Engineer: The target is a DUF2922 domain-containing protein from Selenomonadales, possibly just one domain of it: MAKTLEMVFKTEADKELSISLAEPRDNLTRSEVESVMNQLIAKNAIASTNGKLAAVADVKIRTTDKTSLL

The starting design is an 86-residue minibinder: SRRQAAAFMLLFKQFMDMGGAEHLRKNFDEVFEGFSLILVNVYGPEFRDFVKKAKKKMRKAMEKGELSDEEIMEKFEEIMEELANQ

Predicted structure:
Amino acid sequence: MAKTLEMVFKTEADKELSISLAEPRDNLTRSEVESVMNQLIAKNAIASTNGKLAAVADVKIRTTDKTSLL
Amino acid sequence: SRRQAAAFMLLFKQFMDMGGAEHLRKNFDEVFEGFSLILVNVYGPEFRDFVKKAKKKMRKAMEKGELSDEEIMEKFEEIMEELANQ
């Protein structure tokens, strides 16, 4: 089962910015991801040409699976 | 580990693609703490030492003089290849 984590932020310029990671650990929760995102905002760890991170906009954990039809 | 290097390389590339080089130059410690926070929580605690080693090597490279955006990316890639073989 292939998974992709997408963390979507809103910047101070009211633009969206996302970071995607392949194959997160199986037991990762939305709550844990939101906690990481809030800490990134508080620490000013990531910025872009569209300003500093200001808020969490969305969290997506997508799973891709090939389902066998019988 | 090669898996750790690949994961960090993709994160760093996204950071640089969003124009993060100047932020890294001005906020080196905060940026690497952010990388550690992401990778440790998303993949596991073994990433903490991997990020620490990468940070130390990258700091040395950046202290020698101001690197261009391209030079930053090239140096980081070199460091990831080095650490992938450990």

How does it sit on the target?

Analyst: The structures and all effects on binding are computed, not measured. The binder's third helix supplies most of the interface. Its I38 rests on target L21 and L40, its V42 nestles among target L5, L21, P24 and L28, and its Y43 lies against target A22 and P24. Binder E33, L37 and N41 meet a target helix at K43, Q39 and V36. Elsewhere, binder Q14, M18 and H23 hydrogen-bond to the target backbone at S20, T49 and N44.

Engineer: The first trial changes E to S at position 30, E to F at 33, I to L at 38 and Y to W at 43. What happens?

Analyst: Predicted binding is about the same, so the parent sequence, meaning the best design so far, stays. Binder L38 keeps target L40 and trades L21 for M7 and V36, still a hydrophobic setting. Binder W43 retains the hydrogen bond to target A22 and adds one to the E23 backbone. Binder S30 and F33 both engage target K43, with no net benefit from the set.

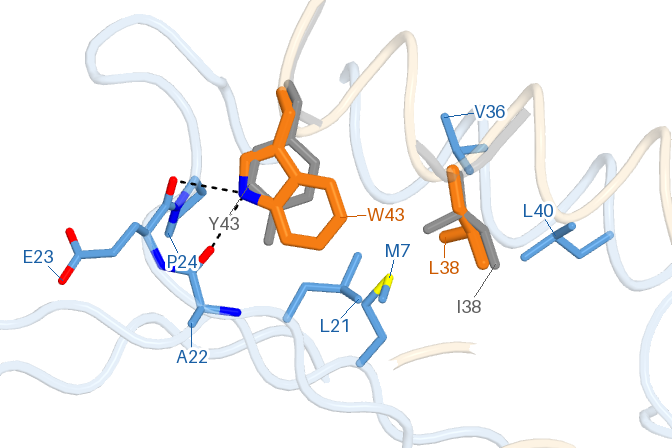
Y to W at position 43 and I to L at 38 near target L21, A22 and L40, with old side chains gray, new ones orange and target residues blue. Dashes in these pictures mark polar contacts in a single prediction; only those that persist from model to model count as bonds in the text.

Engineer: What about Q to E at position 14 and E to G at 33?

Analyst: The modelled interaction holds level. In the first helix, binder E14 is shaped much like glutamine and keeps its hydrogen bond to target S20. Binder G33 gives up most contact with target K43, suggesting that contact contributes little.

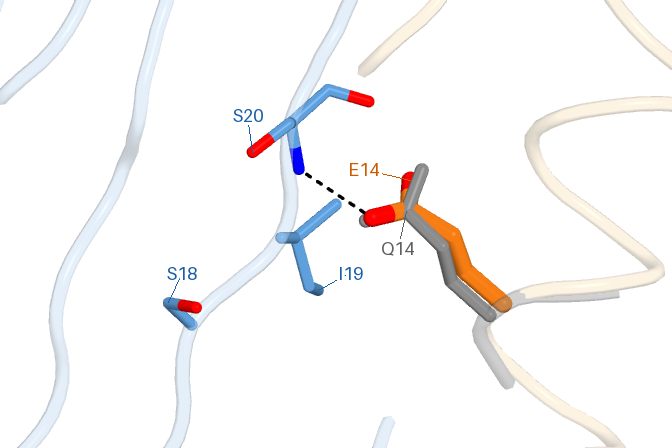
Q to E at position 14, beside target S18, I19 and S20.

Engineer: And H to Q at position 23, E to M at 30, E to T at 33 and G to S at 34?

Analyst: Predicted binding is essentially unchanged. Binder Q23, in the second helix, preserves the hydrogen bond to target N44 and adds one to A45, but loses the histidine's packing. Binder M30 now lies on target K43 and A45, and binder S34 on target I46, which may compensate.

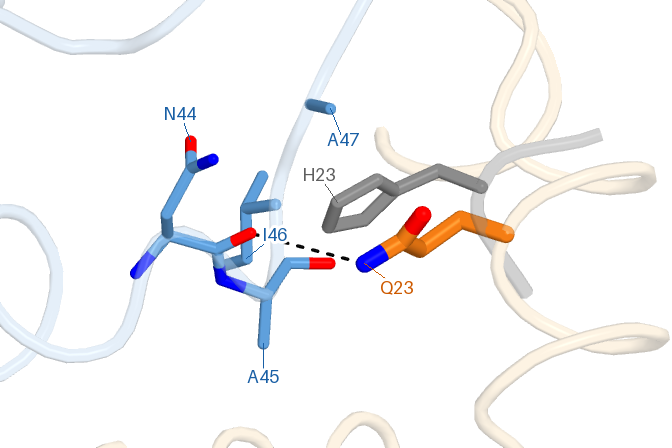
H to Q at position 23, with target N44 through A47.

Engineer: How do N to E at position 41 and Y to F at 43 fare?

Analyst: They leave predicted binding about where it was. Binder E41 forms a salt bridge with target R25 but also approaches the negative target E32, so attraction and repulsion may cancel. Binder F43 lacks a hydroxyl and loses the hydrogen bond to target A22, while its ring still covers P24.

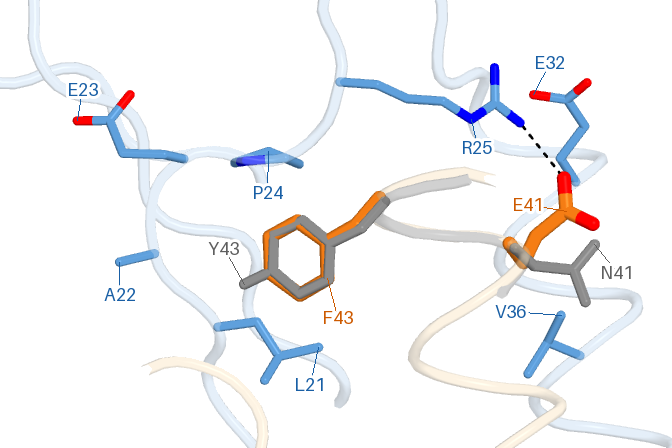
Y to F at position 43 and N to E at 41, near target P24, R25 and E32.

Engineer: Next are F to T at position 15 and M to P at 18.

Analyst: Predicted binding is improved, and both replacements enter the parent sequence. Binder P18, in a loop, sits against target T49, giving up methionine's contacts with target L17 and S48 and the backbone hydrogen bond. Binder T15 only grazes the target, as the phenylalanine did. Proline may stiffen the loop usefully, but the contacts don't explain the gain.

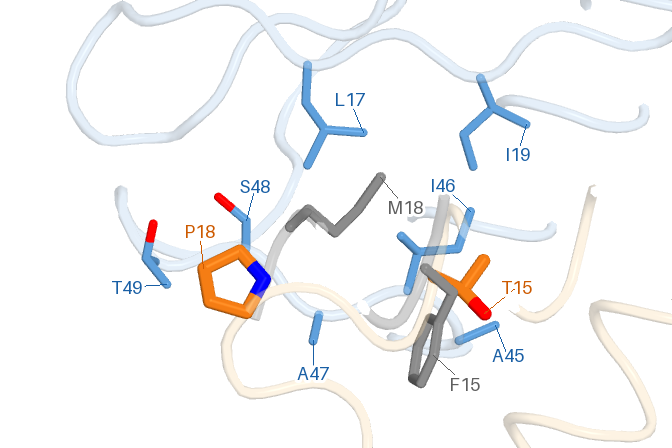
M to P at position 18 and F to T at 15, near target L17, I19 and T49.

Engineer: What follows from G to D at position 19, G to I at 34, N to Y at 41 and Y to F at 43?

Analyst: The modelled interaction gets much weaker. Binder I34 puts a branched side chain against target L40, K43, A45 and I46, where glycine took almost no room. Binder H23 loses its hydrogen bond to target N44, and binder F43 lacks the one to target A22. Crowding at position 34 is plausible, though it isn't isolated.

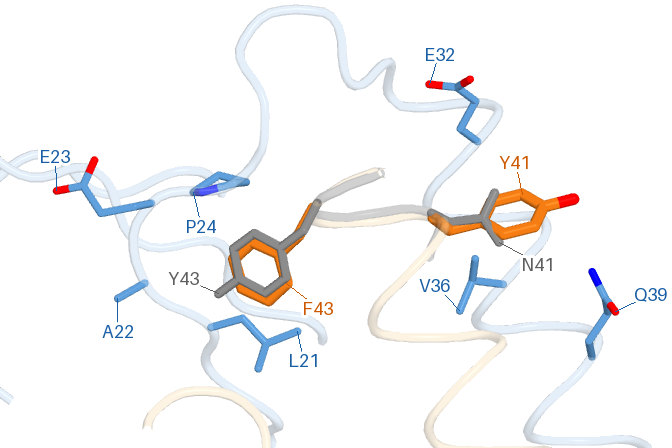
Y to F at position 43 and N to Y at 41, near target L21, P24, E32 and V36.

Engineer: What about Q to V at position 14 and V to L at 31?

Analyst: Predicted binding is sharply reduced. Valine's side chain cannot hydrogen-bond, so binder position 14 loses its link to the target strand at S20 and meets L17 instead. Binder L31 reaches target I46, while binder H23 lets go of target N44. New hydrophobic contacts apparently don't replace those polar anchors.

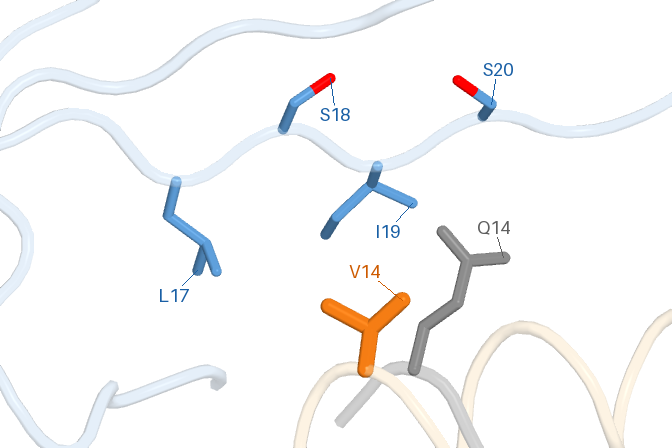
Q to V at position 14, alongside target L17 through S20.

Engineer: And L to S at position 10 with E to R at 66?

Analyst: The modelled interaction gets stronger, so both are carried forward. Neither binder position, one in the first helix and one in a loop, has a consistent target contact before or after. Any effect is presumably indirect.

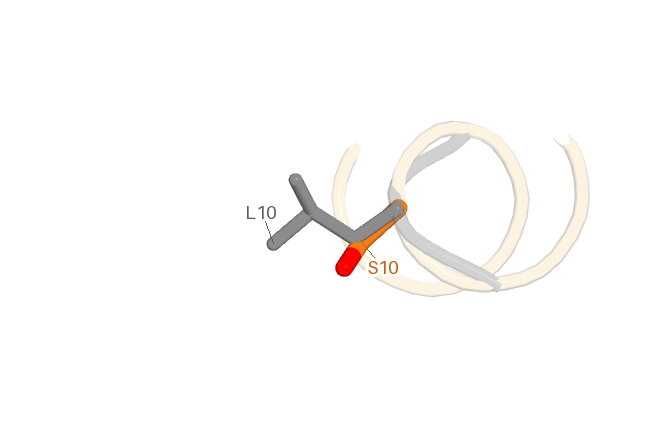
L to S at position 10, with no target residue near enough to draw.

Engineer: This trial has L to M at position 11, E to D at 30, V to W at 31 and L to I at 39.

Analyst: There is a large drop in predicted binding. Binder M11 settles onto target I19 and L21, while binder I38 loses target M7 and L21. The other replacements have little or no contact. The first helix may be gaining ground at the third's expense, though no single replacement can be blamed.

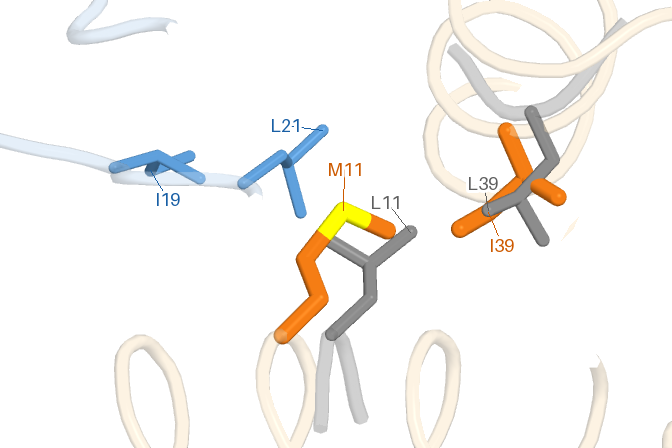
L to M at position 11 and L to I at 39, with target I19 and L21.

Engineer: How about I to S at position 38 and Y to M at 43?

Analyst: Predicted binding is reduced. The binder's small, polar S38 only skims target M7, L21 and L40, the hydrophobic patch that isoleucine covered. Binder M43 keeps target L21 but loses P24 and the A22 hydrogen bond. Either loss could matter.

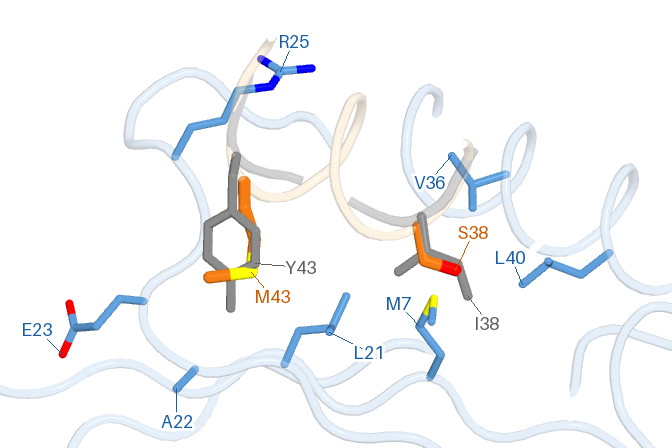
Y to M at position 43 and I to S at 38, near target M7, L21, A22 and L40.

Engineer: What do G to L at position 19 and E to L at 30 do?

Analyst: They weaken the modelled interaction. Binder L19, in the loop, meets target A47, and binder L30 meets target A45. However, binder H23 loses its hydrogen bond to target N44, so the added bulk may displace it.

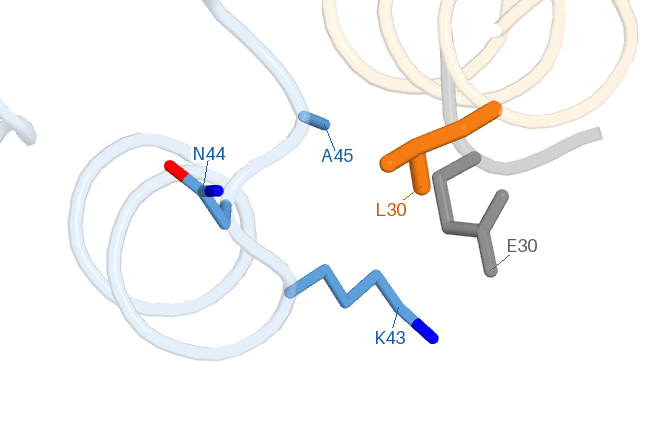
E to L at position 30, beside target K43, N44 and A45.

Engineer: Next come Q to L at position 4, S to T at 36, L to I at 37 and E to R at 77.

Analyst: Predicted binding is improved, and all four join the parent sequence. Of these, only binder I37 steadily touches the target, keeping Q39 and K43 and adding V36. Its branched side chain may fit that target helix better, but the other replacements could contribute indirectly.

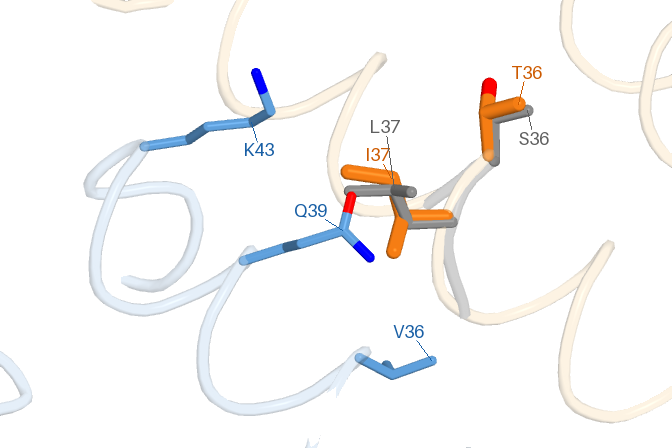
L to I at position 37 and S to T at 36, with target V36, Q39 and K43.

Engineer: What happens with Q to E at position 14 and Y to W at 43?

Analyst: The modelled interaction gets weaker, although each appeared earlier in a neutral trial. Binder E14 holds on to target S20. Binder W43 hydrogen-bonds to target A22 and E23 but no longer lies against P24, and binder I38 loses target M7 and L21. The larger ring may shift the helix in this parent sequence.

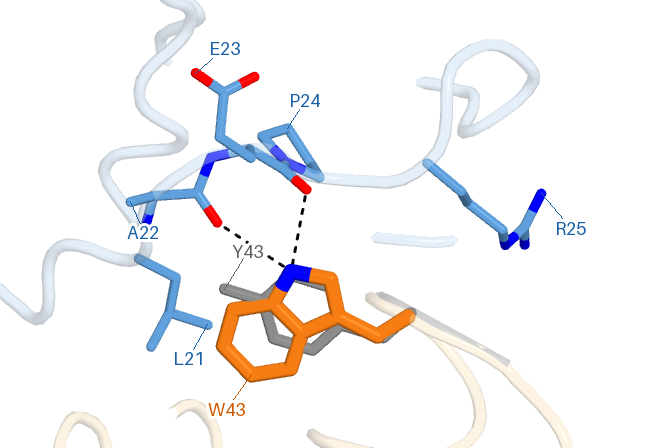
Y to W at position 43, next to target L21 through R25.

Engineer: And H to N at position 23, E to Q at 33, I to S at 38 and Y to W at 43?

Analyst: Predicted binding is greatly reduced. Binder S38 makes only glancing contact, and binder W43 loses target L21, E23 and P24. Binder N23 keeps the hydrogen bond to target N44, and binder Q33 adds one to target K43, but these seem unable to offset the lost hydrophobic packing.

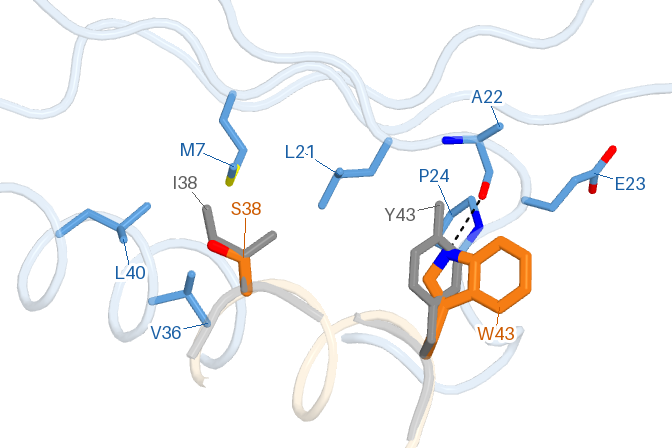
Y to W at position 43 and I to S at 38, near target M7, L21, P24 and L40.

Engineer: What about I to P at position 37 and V to S at 42?

Analyst: A much weaker modelled interaction results. Binder S42 keeps the backbone hydrogen bond with target R25 but loses valine's whole pocket of L5, L21, P24 and L28. Binder P37 retains only target V36, and proline may also distort the helix.

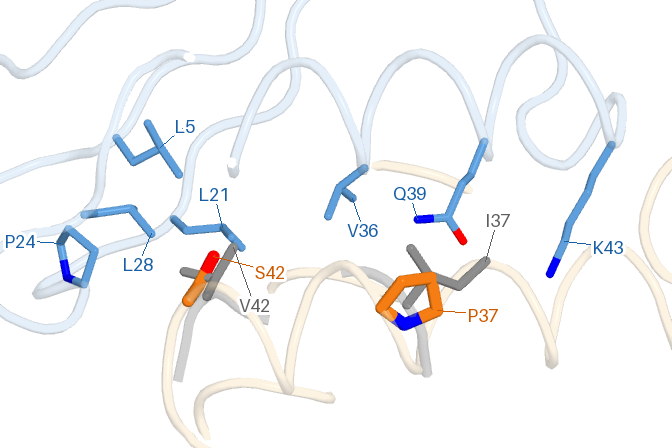
V to S at position 42 and I to P at 37, near target L5, P24, L28 and V36.

Engineer: How do I to V at position 37 and I to F at 38 fare?

Analyst: Predicted binding falls steeply. Binder F38 reaches further, to target F9, I19, V36 and I46, but loses L21. The shorter binder V37 loses target Q39 and K43. The ring may be too bulky for the helix to seat well, so touching more residues need not mean a better fit.

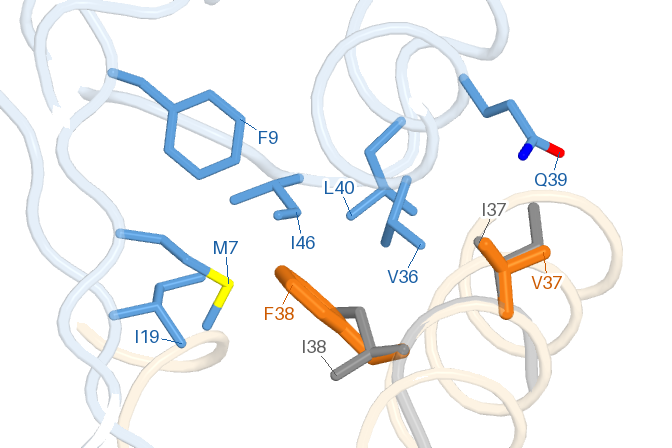
I to F at position 38 and I to V at 37, near target M7, F9, V36 and L40.

Engineer: And V to I at position 31 with Y to E at 43?

Analyst: The modelled interaction gets weaker. Binder I31 gains a firmer contact with target A45, but binder E43 merely brushes target L21 through R25 and loses the A22 hydrogen bond. A carboxylate probably substitutes poorly for a ring here, especially near target E23.

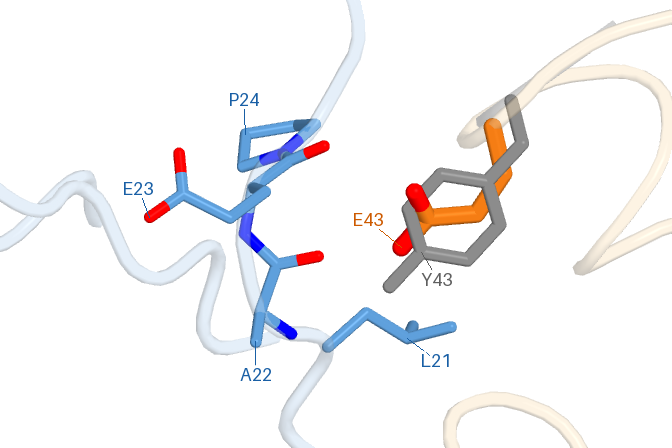
Y to E at position 43, beside target L21 through P24.

Engineer: Which design is best overall?

Analyst: The parent sequence from the twelfth trial: SRRLAAAFMSLFKQTMDPGGAEHLRKNFDEVFEGFTIILVNVYGPEFRDFVKKAKKKMRKAMEKGRLSDEEIMEKFREIMEELANQ

It carries L4, S10, T15, P18, T36, I37, R66 and R77. Its predicted binding is much improved over the start, and its interface is modelled with confidence.

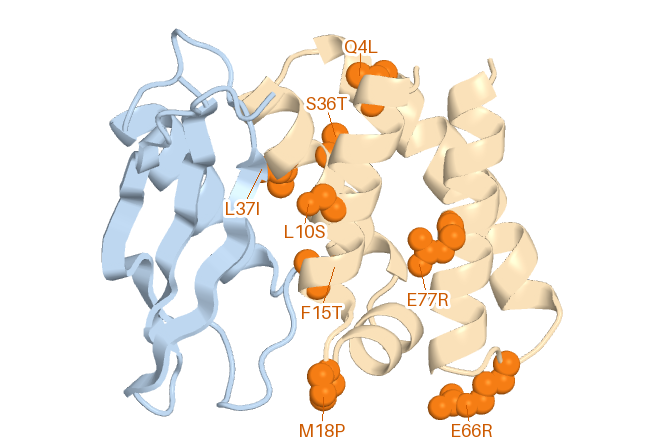
The final complex, with the target pale blue, the binder pale orange and side chains that differ from the start as orange spheres.

Engineer: So what does this target want from a binder?

Analyst: The predictions favor medium-sized hydrophobic side chains on the binder's third helix: I37 against target V36, Q39 and K43, I38 on target M7, L21 and L40, and V42 in the pocket by target L5 and L28. They favor an aromatic ring at binder position 43, most dependably tyrosine, and side chains at 14 and 23 that hydrogen-bond to the target backbone at S20 and N44. Binder T15 and P18 are favored as a pair, while position 33 looks tolerant.

Because replacements always come in groups, these preferences are inferences. The predictions argue against serine at 38 or 42, phenylalanine at 38, proline or valine at 37, valine at 14, a nonaromatic residue at 43, and added bulk that draws binder H23 away from target N44.